# Designing a minibinder for an eRF1 domain-containing protein

This site on a eukaryotic eRF1 domain-containing protein mixes acidic, polar and nonpolar side chains, mostly on helices and loops. A binder has to fit that varied surface while compensating for the water it displaces.

Target sequence: MNMRKDTKAAQEVRALDDFFDMLSNDTARACCGSKHVEVAHEQVAVQTLLITDDLFRNADIPTRQKYVNLVNSMKDSGGNVHIFSSMHVSGEQLAQSIGIAAILGFRLPDLEDIEM

Starting binder, 93 residues: RIHRIRRLIRTIRRLSRRIDRASPEDLDWIAATIFADTIAIIRLIRDERSKEELYRLASALFSALSSGDRRRARRLARELIRALERALAIEEQ

Predicted structure:
Amino acid sequence: MNMRKDTKAAQEVRALDDFFDMLSNDTARACCGSKHVEVAHEQVAVQTLLITDDLFRNADIPTRQKYVNLVNSMKDSGGNVHIFSSMHVSGEQLAQSIGIAAILGFRLPDLEDIEM
Amino acid sequence: RIHRIRRLIRTIRRLSRRIDRASPEDLDWIAATIFADTIAIIRLIRDERSKEELYRLASALFSALSSGDRRRARRLARELIRALERALAIEEQ
Repeated sequence: MNMRKDTKAAQEVRALDDFFDMLSNDTARACCGSKHVEVAHEQVAVQTLLITDDLFRNADIPTRQKYVNLVNSMKDSGGNVHIFSSMHVSGEQLAQSIGIAAILGFRLPDLEDIEM
Repeated sequence: RIHRIRRLIRTIRRLSRRIDRASPEDLDWIAATIFADTIAIIRLIRDERSKEELYRLASALFSALSSGDRRRARRLARELIRALERALAIEEQ
């Protein structure tokens, strides 16, 4: 009996491929980082959310709740959400460095100009 | 392909110039974005030695930025940019 190794893992690999393809193909339709993803979500621009499970284990309760709320809001609107395990190879790049990223349904070129 | 690589290198260079003056919050964003841009370039190139070198440098730079070590981050960013230009030159052959 062939045991399919984690259908979720295959979906995660495809989602990461799509994100990096979009980043190189049309930079204004991809973004990284909590602040930029939040701004994009407020503008209803996020088509696909990519987020590492590590963010749900943050010691700061308001920060954890922020990410839970974002995921729930995305699911409620019918958007695509991929939660990556930091322990899997597919999630290593996201967990190691990016943490949270988004593919946008339309261009938001002004995100590059946001100062923190 | 070459066009996409050049655009991503330009973005990395622009972000690297901000390292010294960026707030801690901006440093986190800069670290994630440079890493993502470098991975995008790695996916576009063919030379395996270049991929290995770029991944090592991007990982080291991310660590330096995440720890707030701006001096080490500036050095690593220069090394990464030089490696990116070398990788681009190989792809242009």

Every structure and binding outcome here is computed, not measured. Each mutant is made from the best binder so far, the working design, and compared with it. Mutated positions always belong to the binder.

## Mutant 1

If R to N at position 14 goes into the binder, is the complex more or less stable?

Result: Less stable, by prediction. R14, on helix 1, forms a salt bridge with target E112, while the shorter, neutral N makes no lasting contact. The mutation is dropped.

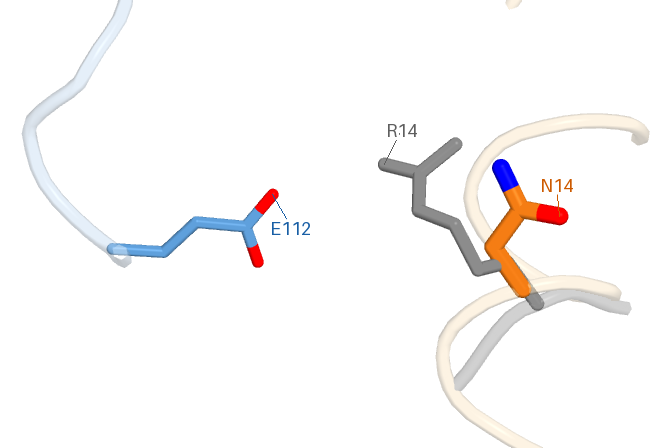
R to N at position 14 beside target E112, with the old side chain gray, the new one orange and the target blue. Only one of the repeated predictions is pictured each time, with dashes for its possible hydrogen bonds; only those that persist from model to model count as bonds in the text.

## Mutant 2

What happens to binding with F to E at position 62?

Result: Predicted binding gets far weaker. F62, on helix 3, rests against target S97, and the mutant cannot be placed reliably. Added negative charge may suit this acidic site poorly. F62 stays.

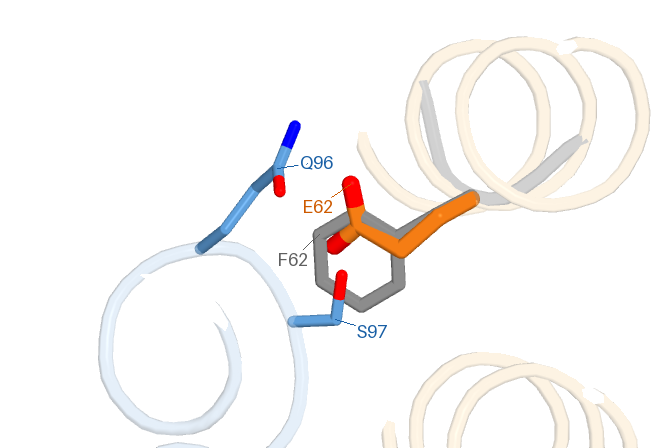
F to E at position 62, overlaid on the earlier pose, near target Q96 and S97.

## Mutant 3

Does the binder gain or lose affinity with R to Y at position 4 and D to S at position 26?

Result: It loses much of its predicted affinity. R4 lies against target S24 and N25, hydrogen-bonding to N25, and binder D26 bonds to the target's M116 backbone. The rejected mutant has no dependable pose, and neither mutation can be blamed alone.

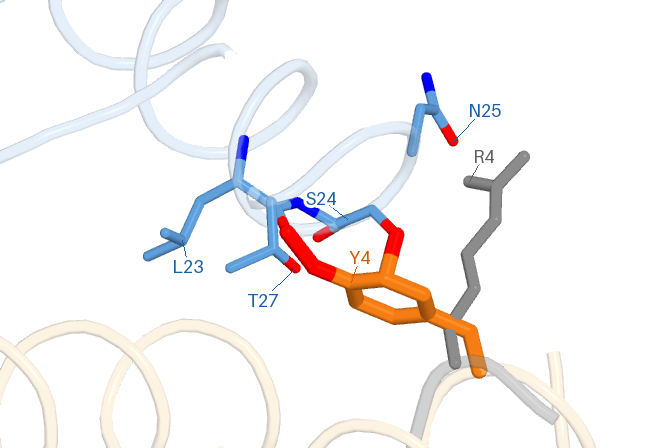
R to Y at position 4 near target S24 and N25.

## Mutant 4

Do F to L at position 35 and I to R at position 39 make the binder stick better?

Result: No, modelled binding is far worse. On helix 2, F35 meets target S97 and I39 meets target F20. Putting charge against that ring is plausibly costly, though the mutant's placement is uncertain. Both mutations are dropped.

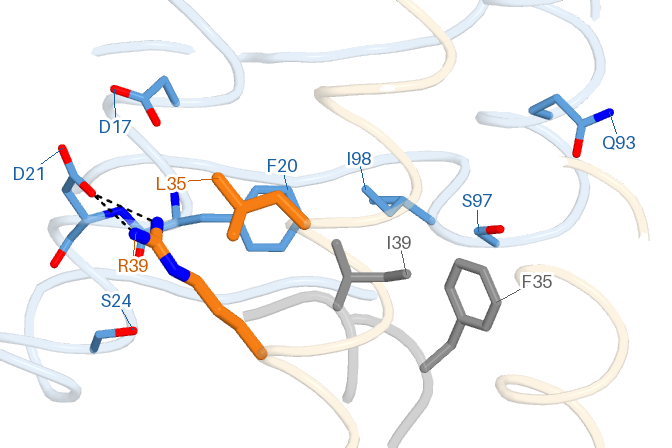
F to L at position 35 and I to R at position 39 near target F20, S97 and I98.

## Mutant 5

How do R to H at position 7 and F to Q at position 62 change binding?

Result: They leave predicted binding about as is. Position 7 trades a hydrogen bond to the target's S24 backbone for one to its T27. Q62 still touches target S97 and also bonds to its backbone. Neither is kept.

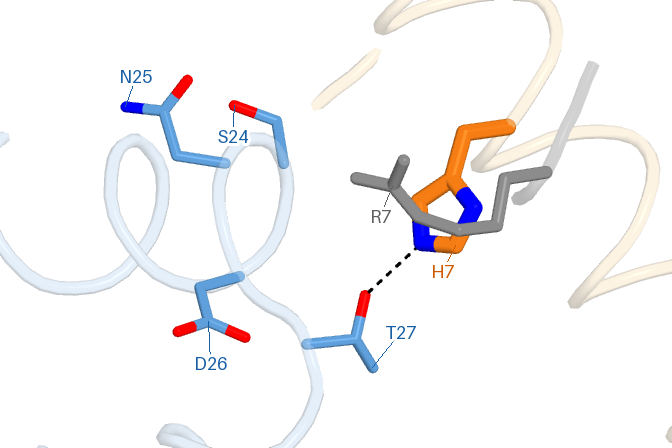
R to H at position 7 near target S24 and T27.

## Mutant 6

Does binding rise after R to H at position 43?

Result: No, computed binding falls sharply. H43, on helix 2, still touches target F20 but loses the salt bridge to target D17, probably because H is shorter and mostly neutral. Binder Y55 also loses its hydrogen bond to target Q96. R43 stays.

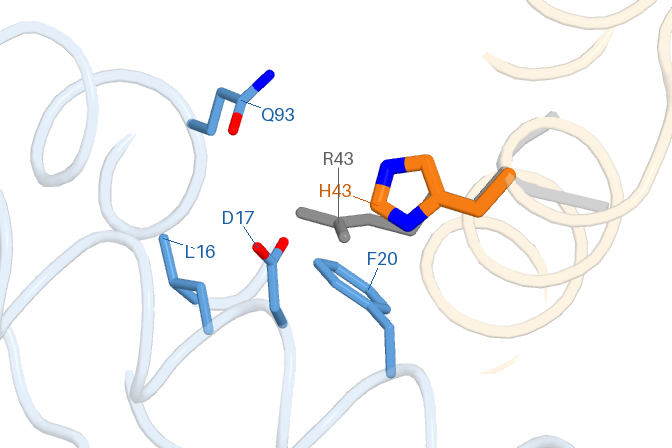
R to H at position 43 near target D17 and F20.

## Mutant 7

With S to N at position 23 and S to K at position 66, is the complex more or less stable?

Result: More stable, by prediction, so both join the working design. The contacts do not explain why: loop position 23 only grazes target M116 either way, position 66 has no steady partner, and binder Y55 loses its bond to target Q96.

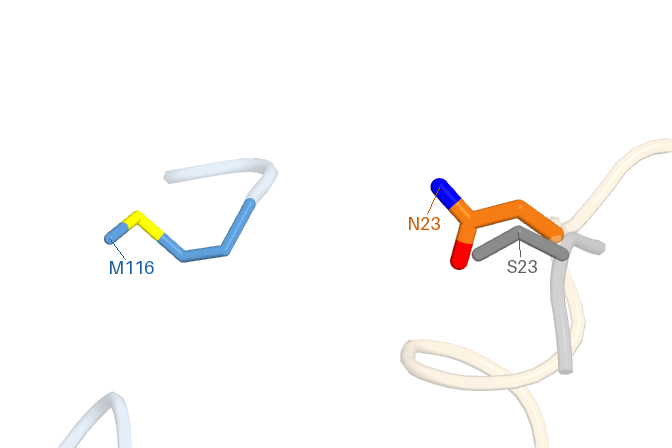
S to N at position 23 near target M116.

## Mutant 8

What happens to binding with R to F at position 18 and A to L at position 36?

Result: Expected binding gets much weaker. R18 hydrogen-bonds to the target's E112 backbone, and A36 sits against target I98. The F ring cannot make that bond and L may crowd the interface, but the pose is unreliable. Both are dropped.

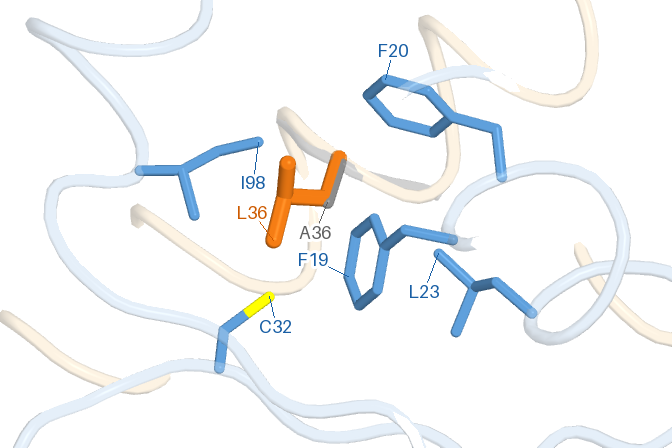
A to L at position 36, overlaid on the earlier pose, near target F19 and I98.

## Mutant 9

Does the binder gain or lose affinity with L to R at position 15 and R to S at position 18?

Result: It loses predicted affinity. On helix 1, position 15 gains a salt bridge to target E112, while position 18 loses its bond to that residue's backbone. The exchange apparently does not pay, and neither is kept.

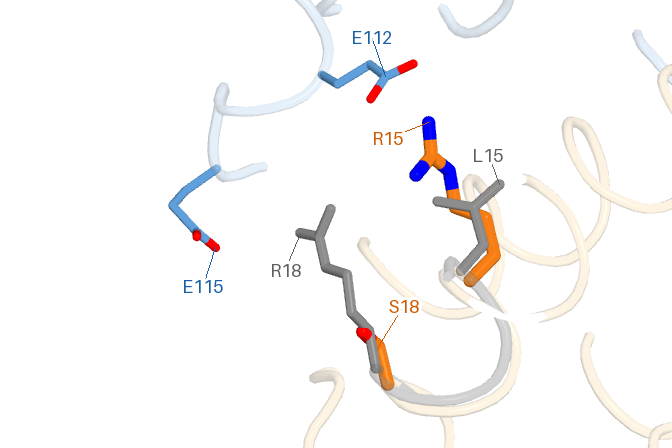
L to R at position 15 and R to S at position 18 near target E112 and E115.

## Mutant 10

Do R to K at position 7 and A to L at position 32 make the binder stick better?

Result: No, predicted binding is far worse. R7 bonds to the target backbone at S24 and N25, and A32 skims target C32, S97 and I98, perhaps leaving no room for L. The mutant has no trustworthy pose and is dropped.

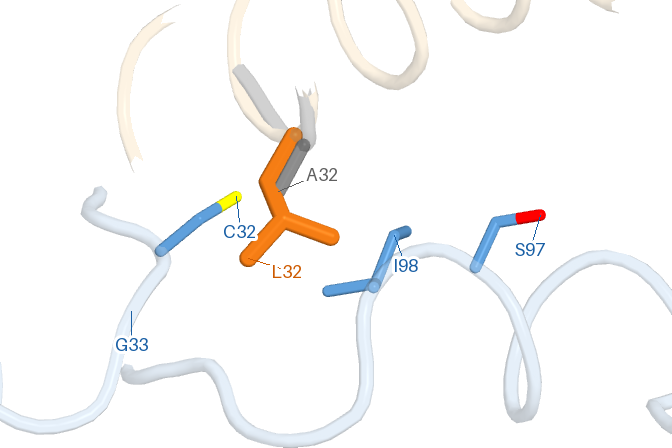
A to L at position 32, overlaid on the earlier pose, near target C32, S97 and I98.

## Mutant 11

How do A to F at position 40 and R to V at position 43 change binding?

Result: They severely erode modelled binding. A40 brushes target F20 and L23, while R43 pairs with target D17 and D21. Added bulk, lost charge or both could explain the failure to dock convincingly. Neither is kept.

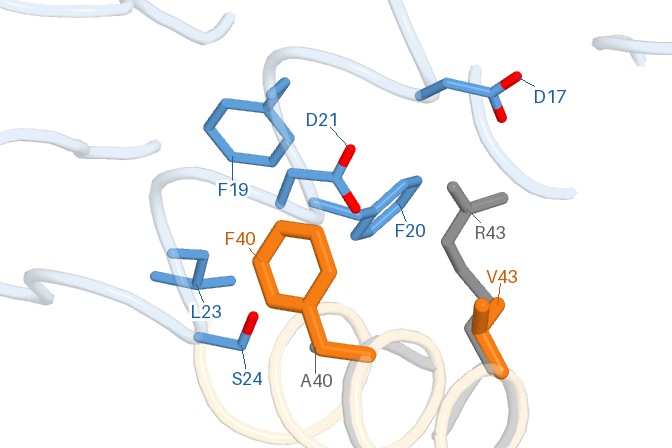
A to F at position 40 and R to V at position 43, overlaid on the earlier pose, near target D17, F20 and D21.

## Mutant 12

Does binding rise after A to W at position 36?

Result: No, predicted binding falls steeply. The A36 methyl group fits against target I98, and with W no reliable pose emerges. The large ring probably keeps helix 2 from seating. A36 stays.

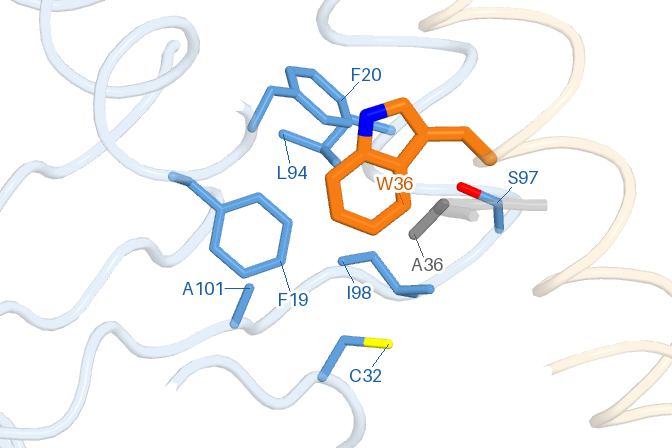
A to W at position 36 near target F19, F20 and I98.

## Mutant 13

With L to V at position 15 and A to L at position 32, is the complex more or less stable?

Result: Far less stable, by prediction. L15 has no steady target contact, whereas A32 lies close to target C32, S97 and I98. Docking is again uncertain with L32, which suggests crowding without isolating it. Both are dropped.

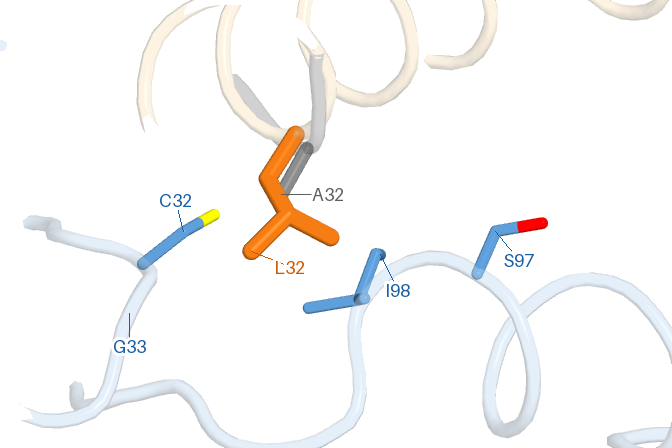
A to L at position 32, overlaid on the earlier pose, near target C32, G33 and I98.

## Mutant 14

What happens to binding with R to P at position 18 and L to M at position 44?

Result: Computed binding gets far weaker. R18's bond to the target's E112 backbone and L44's light touch on target S24 disappear, and the binder sits differently. Proline may distort helix 1. Neither is kept.

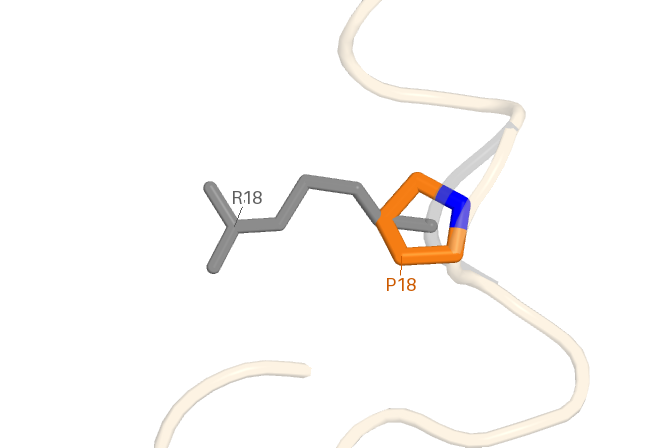
R to P at position 18, with the old binder overlaid on the new pose.

## Mutant 15

Does the binder gain or lose affinity with D to M at position 26?

Result: It gains a great deal of predicted affinity. Binder D26, on helix 2, sits near the like charge of target E115, whereas M26 nestles against target M116. Nonpolar contact probably replaces repulsion. M26 joins the working design.

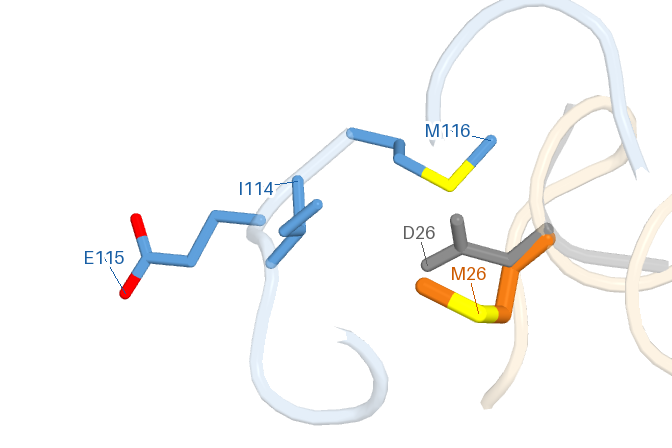
D to M at position 26 near target E115 and M116.

## Mutant 16

Do R to Y at position 7 and F to L at position 62 make the binder stick better?

Result: No, modelled binding is worse. Y7 touches target S24 and T27 and bonds to T27 instead of the S24 backbone, while L62 scarcely reaches target S97. New contacts from binder R4 to target D21 and binder A40 to target F20 apparently do not compensate. Both mutations are dropped.

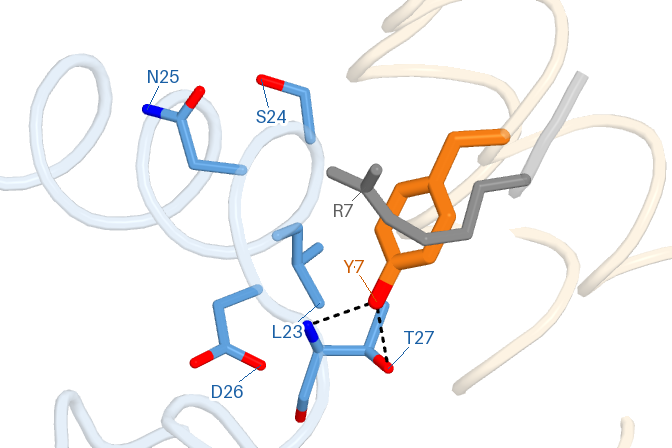
R to Y at position 7 near target S24 and T27.

## Mutant 17

How do N to S at position 23 and I to M at position 39 change binding?

Result: They leave expected binding roughly as is. S23 preserves the hydrogen bond N23 now makes to the target's M116 backbone. M39 maintains contact with target F20, which binder A40 now meets too. Neither is kept.

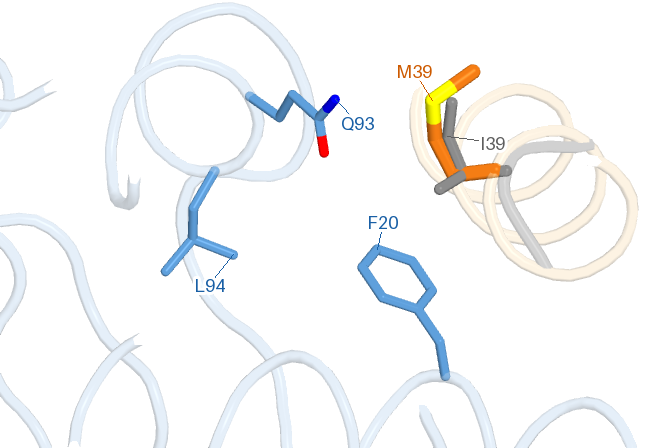
I to M at position 39 near target F20, Q93 and L94.

## Mutant 18

Does binding rise after T to R at position 11 and F to S at position 62?

Result: Yes, predicted binding rises. Unlike T11, the long, positive R11 reaches target T27 and forms a salt bridge with target E112. Position 62 leaves target S97, whose backbone now bonds to binder K66. Both mutations join the working design, their separate contributions unknown.

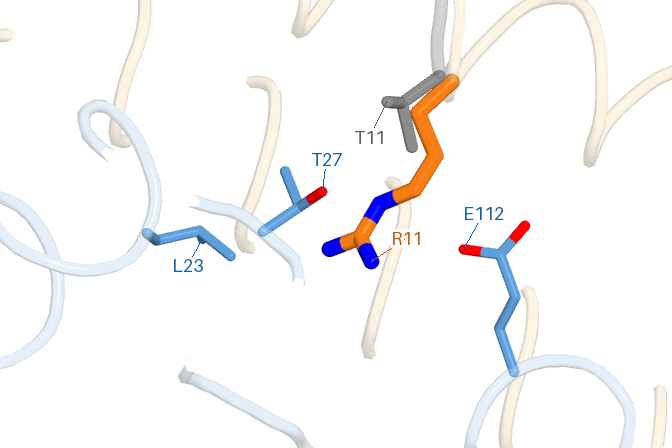
T to R at position 11 near target T27 and E112.

## Mutant 19

If I to M at position 39 goes in alone, is the complex more or less stable?

Result: About equally stable, by prediction. M39 holds target F20 but loses target L94, while binder R4 gains a hydrogen bond to target S24. I39 stays.

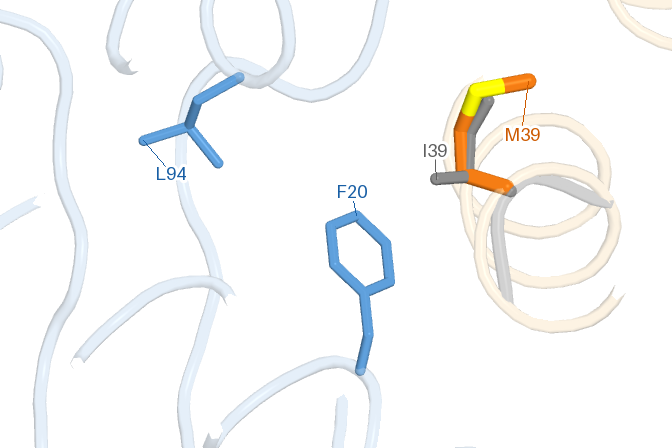
I to M at position 39 near target F20 and L94.

## What this target wants

Mutant 18 is the best design overall, predicted to bind far better than the start. It carries R11, N23, M26, S62 and K66.

Final sequence: RIHRIRRLIRRIRRLSRRIDRANPEMLDWIAATIFADTIAIIRLIRDERSKEELYRLASALSSALKSGDRRRARRLARELIRALERALAIEEQ

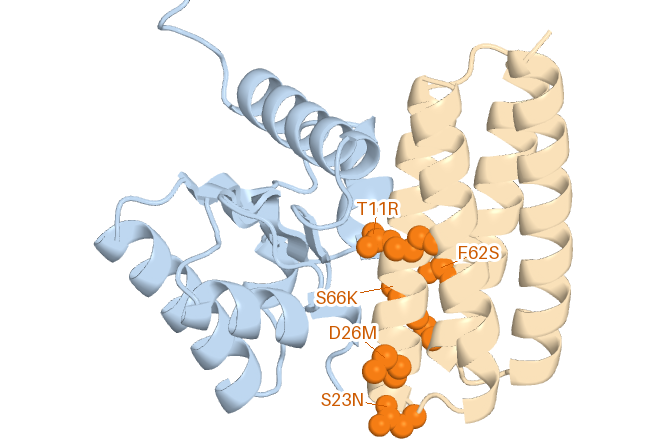
The final complex, with the target pale blue, the binder pale orange and side chains changed from the start as orange spheres.

The predictions favor long, positive side chains facing the target's acids: binder R14, and probably R11, at target E112, and binder R43 at target D17. Binder R4 and R7 supply hydrogen bonds around target S24 and N25.

On helix 2, they favor a close nonpolar fit. Binder F35, A36 and I39 cover target F19, F20, L94 and I98, with M tolerated at position 39. Binder M26 meets target M116, and binder W29 meets target H36. Position 36 does best small, as 32 and 40 may, while position 62 can be neutral and polar, at least alongside other mutations.

The predictions argue against acids at binder positions 26 and 62, bulk where helix 2 approaches closely, and giving up the salt bridges of R14 and R43.